A nanobody against a thioredoxin-like protein from Desulfofundulus

The surface this nanobody covers belongs to a thioredoxin-like fold domain-containing protein from Desulfofundulus. It consists of a loop carrying two prolines and a cysteine, the polar start of the adjoining helix, and two nearby loops with aliphatic side chains. All structures and binding effects described here are computed, and none has been measured.

Target sequence: MGKRVNILIFGTTPPCQKCLQAEKEARQAAARFPPGEVAVEKQDALSETGQKYGIVITPAVVMNGRVVSAGRLLKEPELVELIRKEMGD

Starting nanobody: QVQLVETGGGLVQAGGSLRLSCATSGFTLSEYDTGWYRQAPGKERELVASIDSDGDLYYADSVKGRFTISRDNAKNTISLEMNSLKPDDTAVYYCNIQGNLLLGVDNWGQGTQVTVSS

Modelled complex:
Amino acid sequence: MGKRVNILIFGTTPPCQKCLQAEKEARQAAARFPPGEVAVEKQDALSETGQKYGIVITPAVVMNGRVVSAGRLLKEPELVELIRKEMGD
Amino acid sequence: QVQLVETGGGLVQAGGSLRLSCATSGFTLSEYDTGWYRQAPGKERELVASIDSDGDLYYADSVKGRFTISRDNAKNTISLEMNSLKPDDTAVYYCNIQGNLLLGVDNWGQGTQVTVSS
């Protein structure tokens, strides 16, 4: 009965190194869950969506509309834990 | 005010070497992630190499083993040593702060042209 998790990874254009790694880590974390339960989307921090969340430091991670990290690289194990908490585990 | 100024570009034969320099001011270099980018005609600006505040290094696959980034915090300078240059390395090279939109937005300098002839 866990809810779906939507992950937005905010980075710059051109990307910062940690922004590239953050996307990789998030996609690796999402892959540990059944298809359709976790989605990962890359967003530009200067986009309308990035401004909505007040993103001024990248990488930034927004999970189901909640900023869970800004300016820190979240690795796959920590992301898996955050996803499980968001699902209600 | 934040400023980053690139120098050291030029025309070089394939297989040659160049050393680029980035003079920084208006921020404490040791506290921020920084990197070198390049933009070839008709292409988007791409990340080449970076050094984070902890000193960890990153290189794009296309330059790994040939380019070396370094930082001198006392001199507020970031350098890119480029060896074994190829025509595909021809671009304008830029340095900038990574990951901080308050400091890094619109701080792109003029860049320094690197042209590698065959």

Residues are numbered sequentially along each chain, without an antibody numbering scheme. At the start, the binder's framework residues Tyr37, Arg45 and Trp108 lie against target Pro14. Its CDR1 and CDR2 meet target Gln17 and Lys18, while CDR3 runs along target Val56 to Thr58. Mutations are always in the binder, and each mutant is made from, and compared with, the best design so far.

The first mutant has tryptophan in place of Asp33, a CDR1 residue that forms a salt bridge with target Lys18. It is predicted to impair binding greatly, and no reliable pose emerges. Losing the charge pair, adding a bulky ring, or both could be responsible.

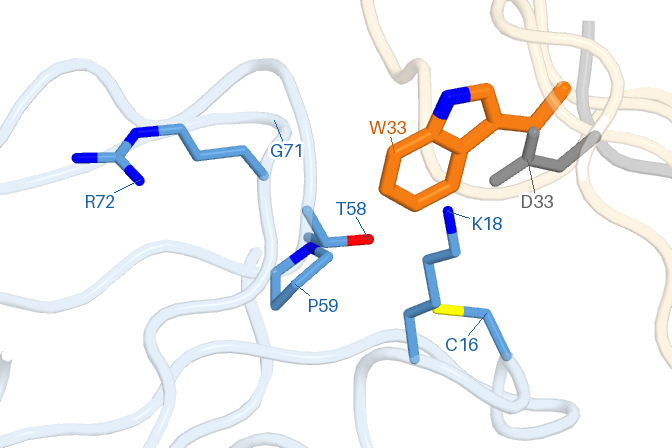
Tryptophan in place of Asp33 near target Cys16, Lys18 and Thr58, with the old side chain gray, the new one orange and target residues blue. Only one of the repeated predictions is pictured each time, with dashes for its possible hydrogen bonds; only those that persist from model to model count as bonds in the text.

In CDR2, Tyr58 rests against target Gln17. Phenylalanine in its place leaves predicted binding about the same, and tyrosine stays. The new ring keeps the contact, suggesting that the hydroxyl adds little.

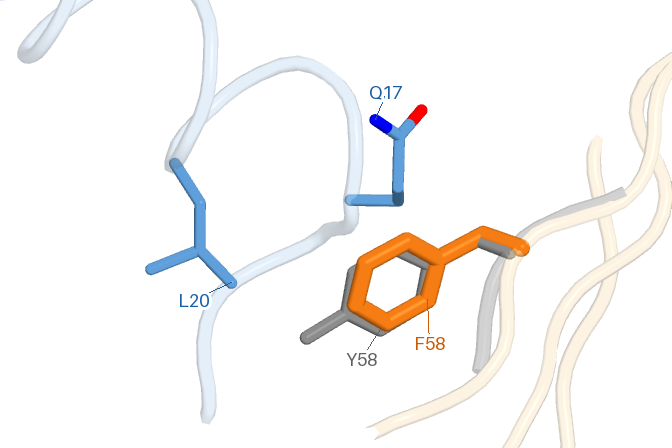
Phenylalanine in place of Tyr58, with target Gln17 and Leu20.

Isoleucine in place of Tyr58 comes with aspartate in place of Gly99, a CDR3 residue whose backbone hydrogen-bonds to that of target Thr58. The pair is predicted to impair binding severely. The binder's placement becomes uncertain, and neither mutation can be singled out.

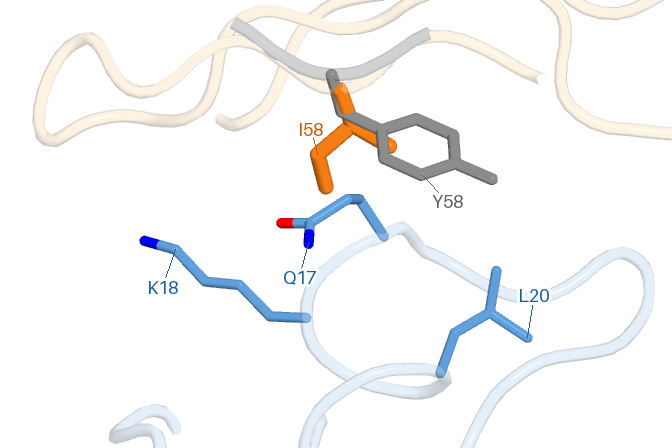
Isoleucine in place of Tyr58, laid onto the earlier design's pose, with target Gln17, Lys18 and Leu20.

Another mutant combines phenylalanine in place of Gln98, which touches target Cys16, with leucine in place of Gly99. A large impairment of binding is predicted, without a dependable pose. Two bulky neighbors may keep CDR3 from approaching the target backbone.

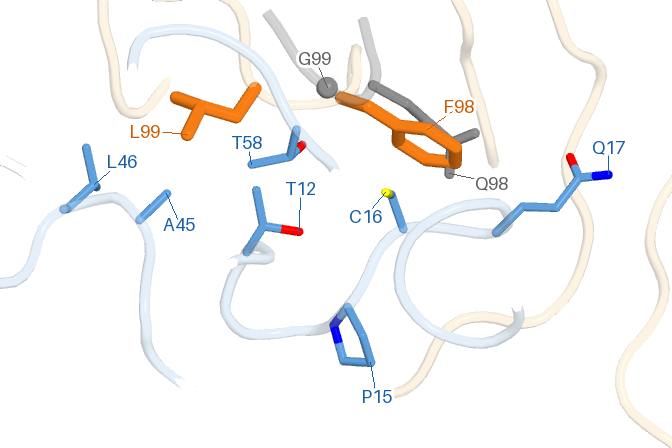
Phenylalanine in place of Gln98 and leucine in place of Gly99, near target Cys16, Gln17 and Thr58.

Farther along CDR3, Leu101 touches target Ala45 and Val56 and shares a backbone hydrogen bond with the latter, while Leu102 also touches Val56. Phenylalanine in place of Leu101, with isoleucine in place of Leu102, is predicted to impair binding. The ring additionally reaches target Thr12, Leu46 and Thr58, and the isoleucine reaches target Ile57, which binder Asn100 releases. The wider contact may come at the cost of the loop's fit.

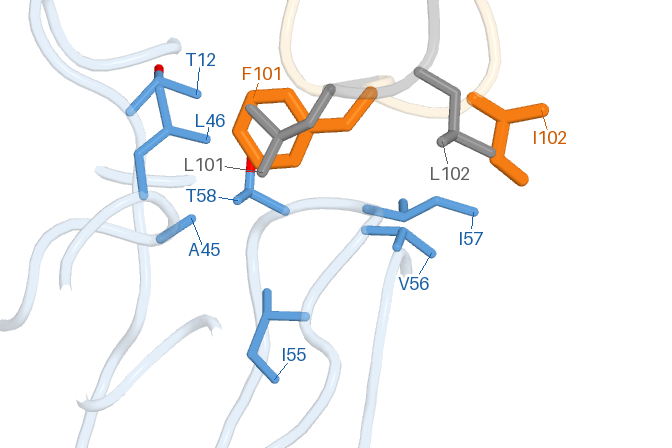
Phenylalanine in place of Leu101 and isoleucine in place of Leu102, near target Ala45, Leu46, Val56 and Ile57.

Asp52 in CDR2 lies against target Lys18 and forms a second salt bridge with it. Phenylalanine in place of Asp52, together with arginine in place of Gly99, is predicted to impair binding sharply. No trustworthy pose remains to separate the lost charge pair from possible crowding near target Thr58.

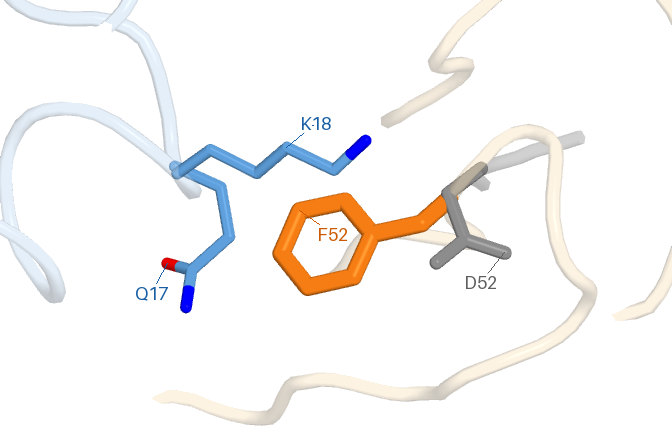
Phenylalanine in place of Asp52, with target Gln17 and Lys18.

Alanine in place of Leu101 shortens the side chain that meets target Ala45 and Val56. This is predicted to improve binding, and the mutant becomes the best design so far. The backbone bond to Val56 survives, and both Ala101 and binder Leu102 now touch target Leu46. A small residue probably lets the loop settle more comfortably.

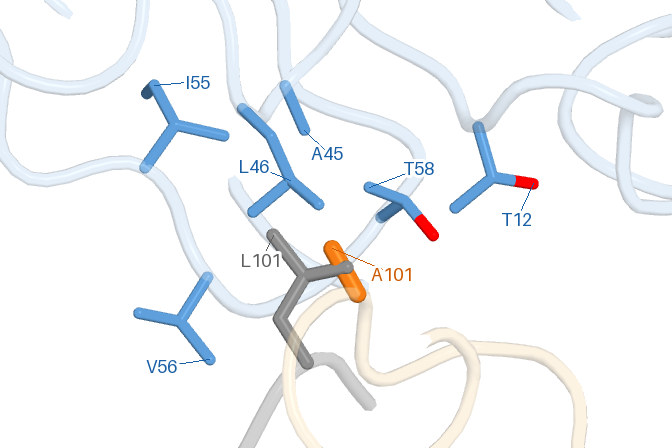
Alanine in place of Leu101, with target Ala45, Leu46 and Val56.

Tryptophan in place of Gln98, beside target Cys16, is next paired with leucine in place of Gly99, the partner of target Thr58. The combination is predicted to impair binding greatly. Tryptophan still touches Cys16, but the binder shifts and loses its backbone bonds to target Thr58 and Val56, as though the added bulk pushes CDR3 away.

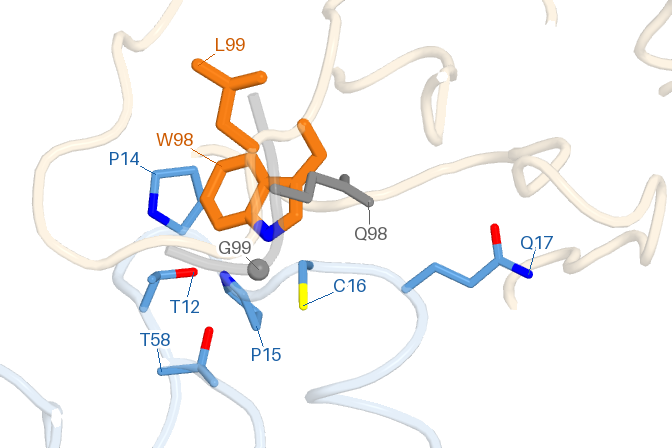
Tryptophan in place of Gln98 and leucine in place of Gly99, near target Cys16, Gln17 and Thr58.

Leucine in place of Tyr58 puts a branched aliphatic group where the ring meets target Gln17. Predicted binding is much impaired. Leucine still touches Gln17, binder Ser50 gains a hydrogen bond to it, and binder Leu102 leaves target Leu46. These changes do not readily explain so large a loss.

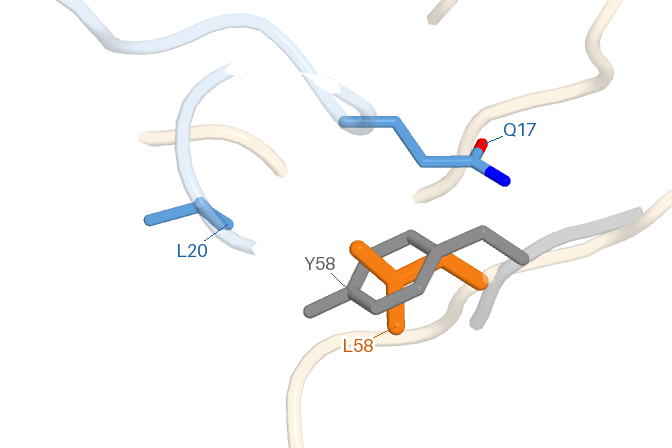
Leucine in place of Tyr58, with target Gln17 and Leu20.

Ser50 in CDR2 only grazes target Gln17. Asparagine in its place is predicted to impair binding heavily. It makes fuller contact with Gln17, and CDR3 gains hydrogen bonds, but binder Asn100 and Leu102 part from target Ile57 and Leu46, respectively. The larger residue may disturb how the binder sits.

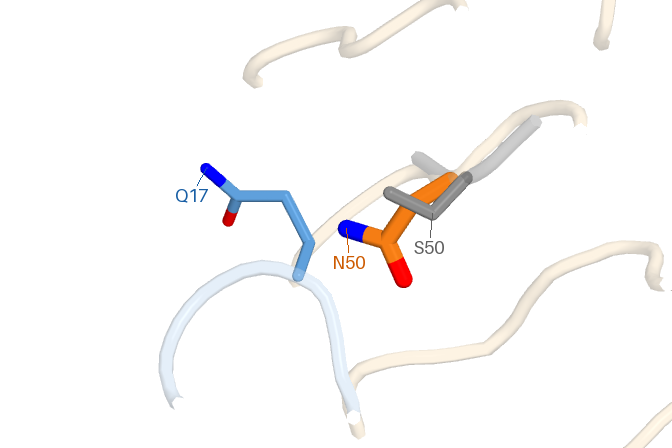
Asparagine in place of Ser50, with target Gln17.

Tyrosine in place of Gly99 alters only the residue bonded to the backbone of target Thr58. The prediction is a severe impairment of binding. Tyrosine finds no stable contact, the binder moves, and both salt bridges to target Lys18 break. This close approach apparently leaves no room for a side chain, consistent with the earlier Gly99 mutants.

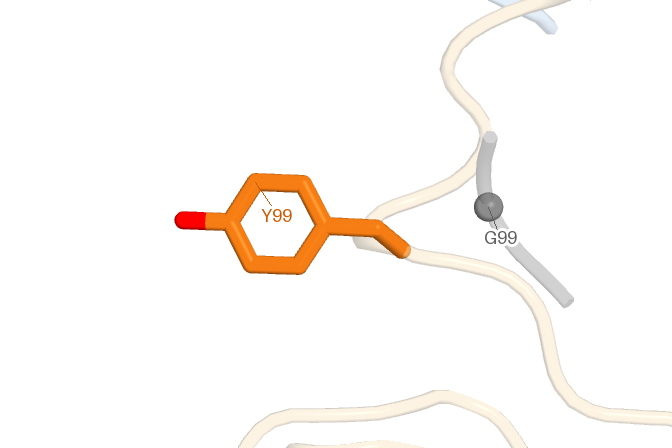
Tyrosine in place of Gly99, with the old binder laid onto the new pose and no target residue close enough to be drawn.

Serine in place of Asp33 removes a charge paired with target Lys18, while glycine in place of Asn100 removes a side chain touching target Ile57. Together they are predicted to impair binding greatly, and the pose is unresolved. The missing salt bridge and a looser CDR3 are both plausible causes.

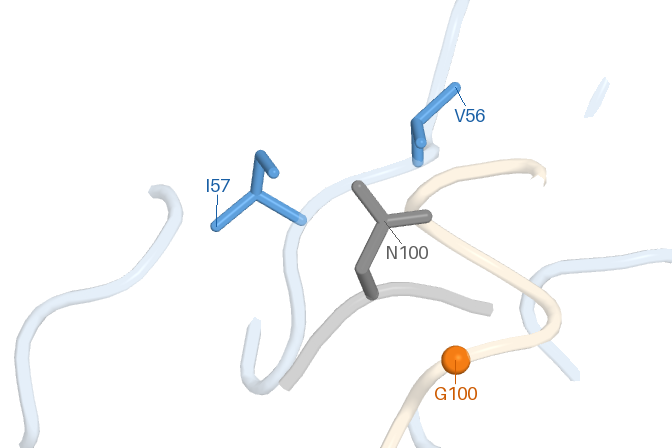
Glycine in place of Asn100, laid onto the earlier design's pose, with target Val56 and Ile57.

Leu102 now spans target Leu46 and Val56. With isoleucine in its place, predicted binding is essentially unchanged, and leucine is retained. Isoleucine touches only Val56, so this position seems to tolerate either aliphatic shape.

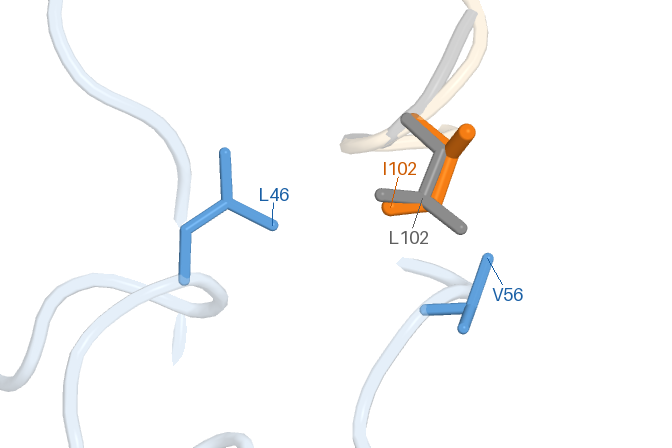
Isoleucine in place of Leu102, with target Leu46 and Val56.

Gly104 in CDR3 makes no lasting contact with the target. Phenylalanine in its place is predicted to improve binding and is carried forward with Ala101. The ring covers target Thr12, Thr13 and Pro14, while binder Trp108 leaves Pro14 and binder Tyr58 reaches target Leu20. Aromatic faces sit well on proline and threonine methyl groups, which may explain the gain.

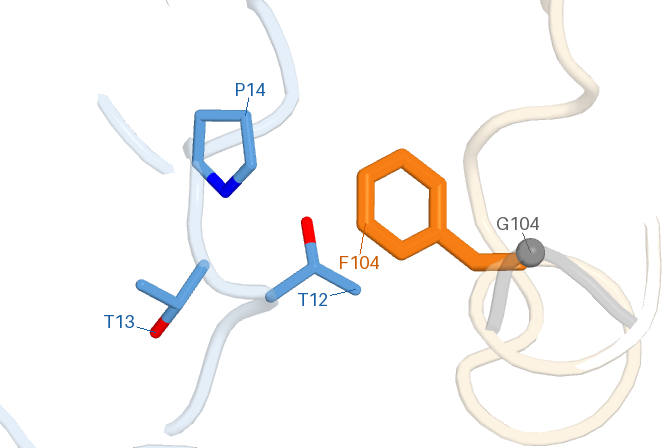
Phenylalanine in place of Gly104, with target Thr12, Thr13 and Pro14.

Asparagine in place of Phe104 removes that ring, and threonine in place of Gly99 adds a side chain by target Thr58. This mutant is predicted to impair binding by a wide margin. Asparagine just brushes target Thr12, threonine holds no steady contact, and binder Tyr37 loses a hydrogen bond to the backbone of target Pro15. Either mutation could contribute.

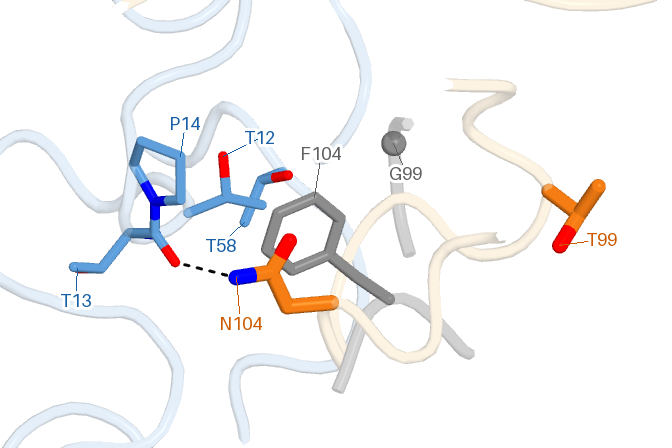
Asparagine in place of Phe104 and threonine in place of Gly99, with target Thr12, Thr13, Pro14 and Thr58.

Phenylalanine in place of Asn100 sets a hydrophobic ring where an amide meets target Ile57. It is predicted to impair binding. That contact persists, but binder Leu102 loses target Val56 and binder Phe104 loses target Thr13, suggesting that the ring displaces the rest of the loop.

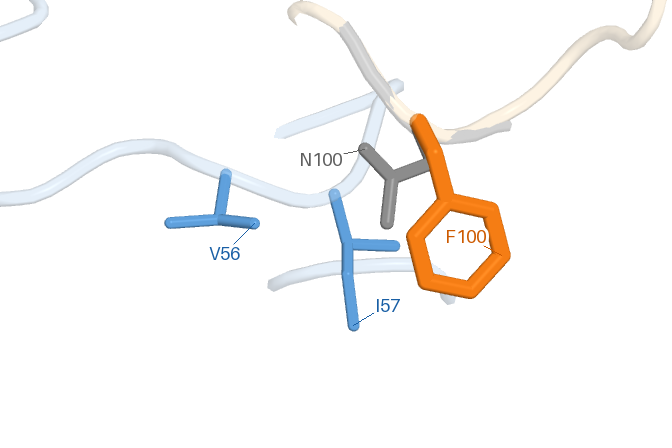
Phenylalanine in place of Asn100, with target Val56 and Ile57.

Arginine in place of Tyr58, which touches target Gln17 and Leu20, is combined with arginine in place of Val105, a CDR3 residue against target Leu46. The pair is predicted to improve binding, and both are kept. Arg58 retains only Gln17, and Arg105 stays on Leu46. Arginine can offer a nonpolar stem while its charge remains in water, but no new salt bridge explains the gain, and neither mutation can be credited alone.

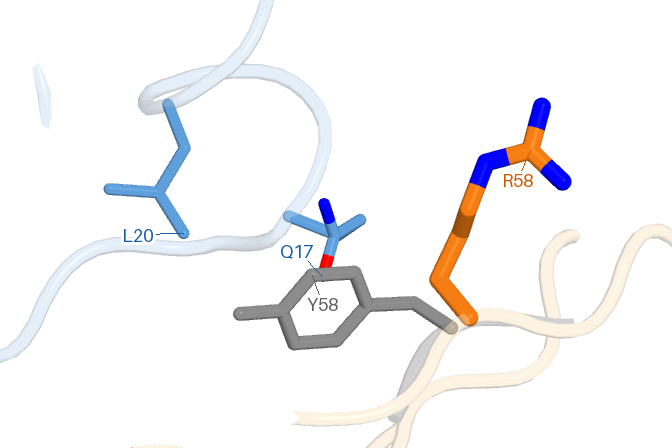
Arginine in place of Tyr58, with target Gln17 and Leu20.

This mutant is the best design overall, carrying Arg58, Ala101, Phe104 and Arg105. It has a confidently modelled interface and is predicted to bind far better than the starting nanobody.

Final sequence: QVQLVETGGGLVQAGGSLRLSCATSGFTLSEYDTGWYRQAPGKERELVASIDSDGDLRYADSVKGRFTISRDNAKNTISLEMNSLKPDDTAVYYCNIQGNALLFRDNWGQGTQVTVSS

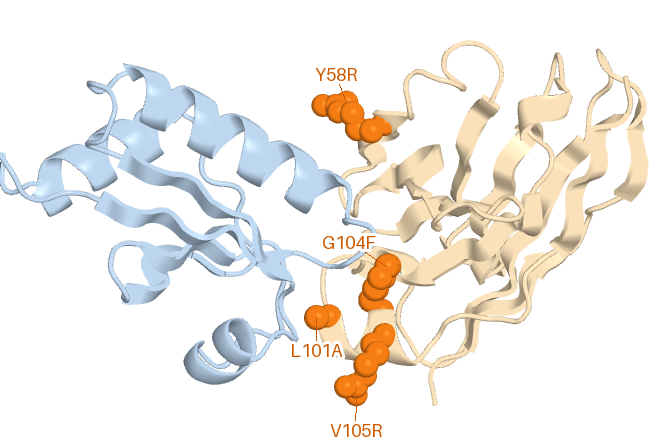
The final complex, with the target pale blue, the binder pale orange and side chains that differ from the start as orange spheres.

Against this target, the predictions favor a binder that pairs Asp33 and Asp52 with target Lys18, keeps Gln98 beside target Cys16, and bonds its backbone to target Thr58 and Val56 through Gly99 and a small Ala101. They favor an aromatic ring at binder position 104, joining the framework around target Pro14, and leucine or isoleucine at 102 against target Val56. Facing target Gln17, they prefer a small serine at binder position 50 and accept an aromatic ring at 58, or arginine there in combination with Arg105. They disfavor any tested replacement of Gly99, loss of either aspartate, added bulk at binder positions 50, 98, 100 and 101, and branched aliphatic residues at 58, although several of these changes appear only in combination.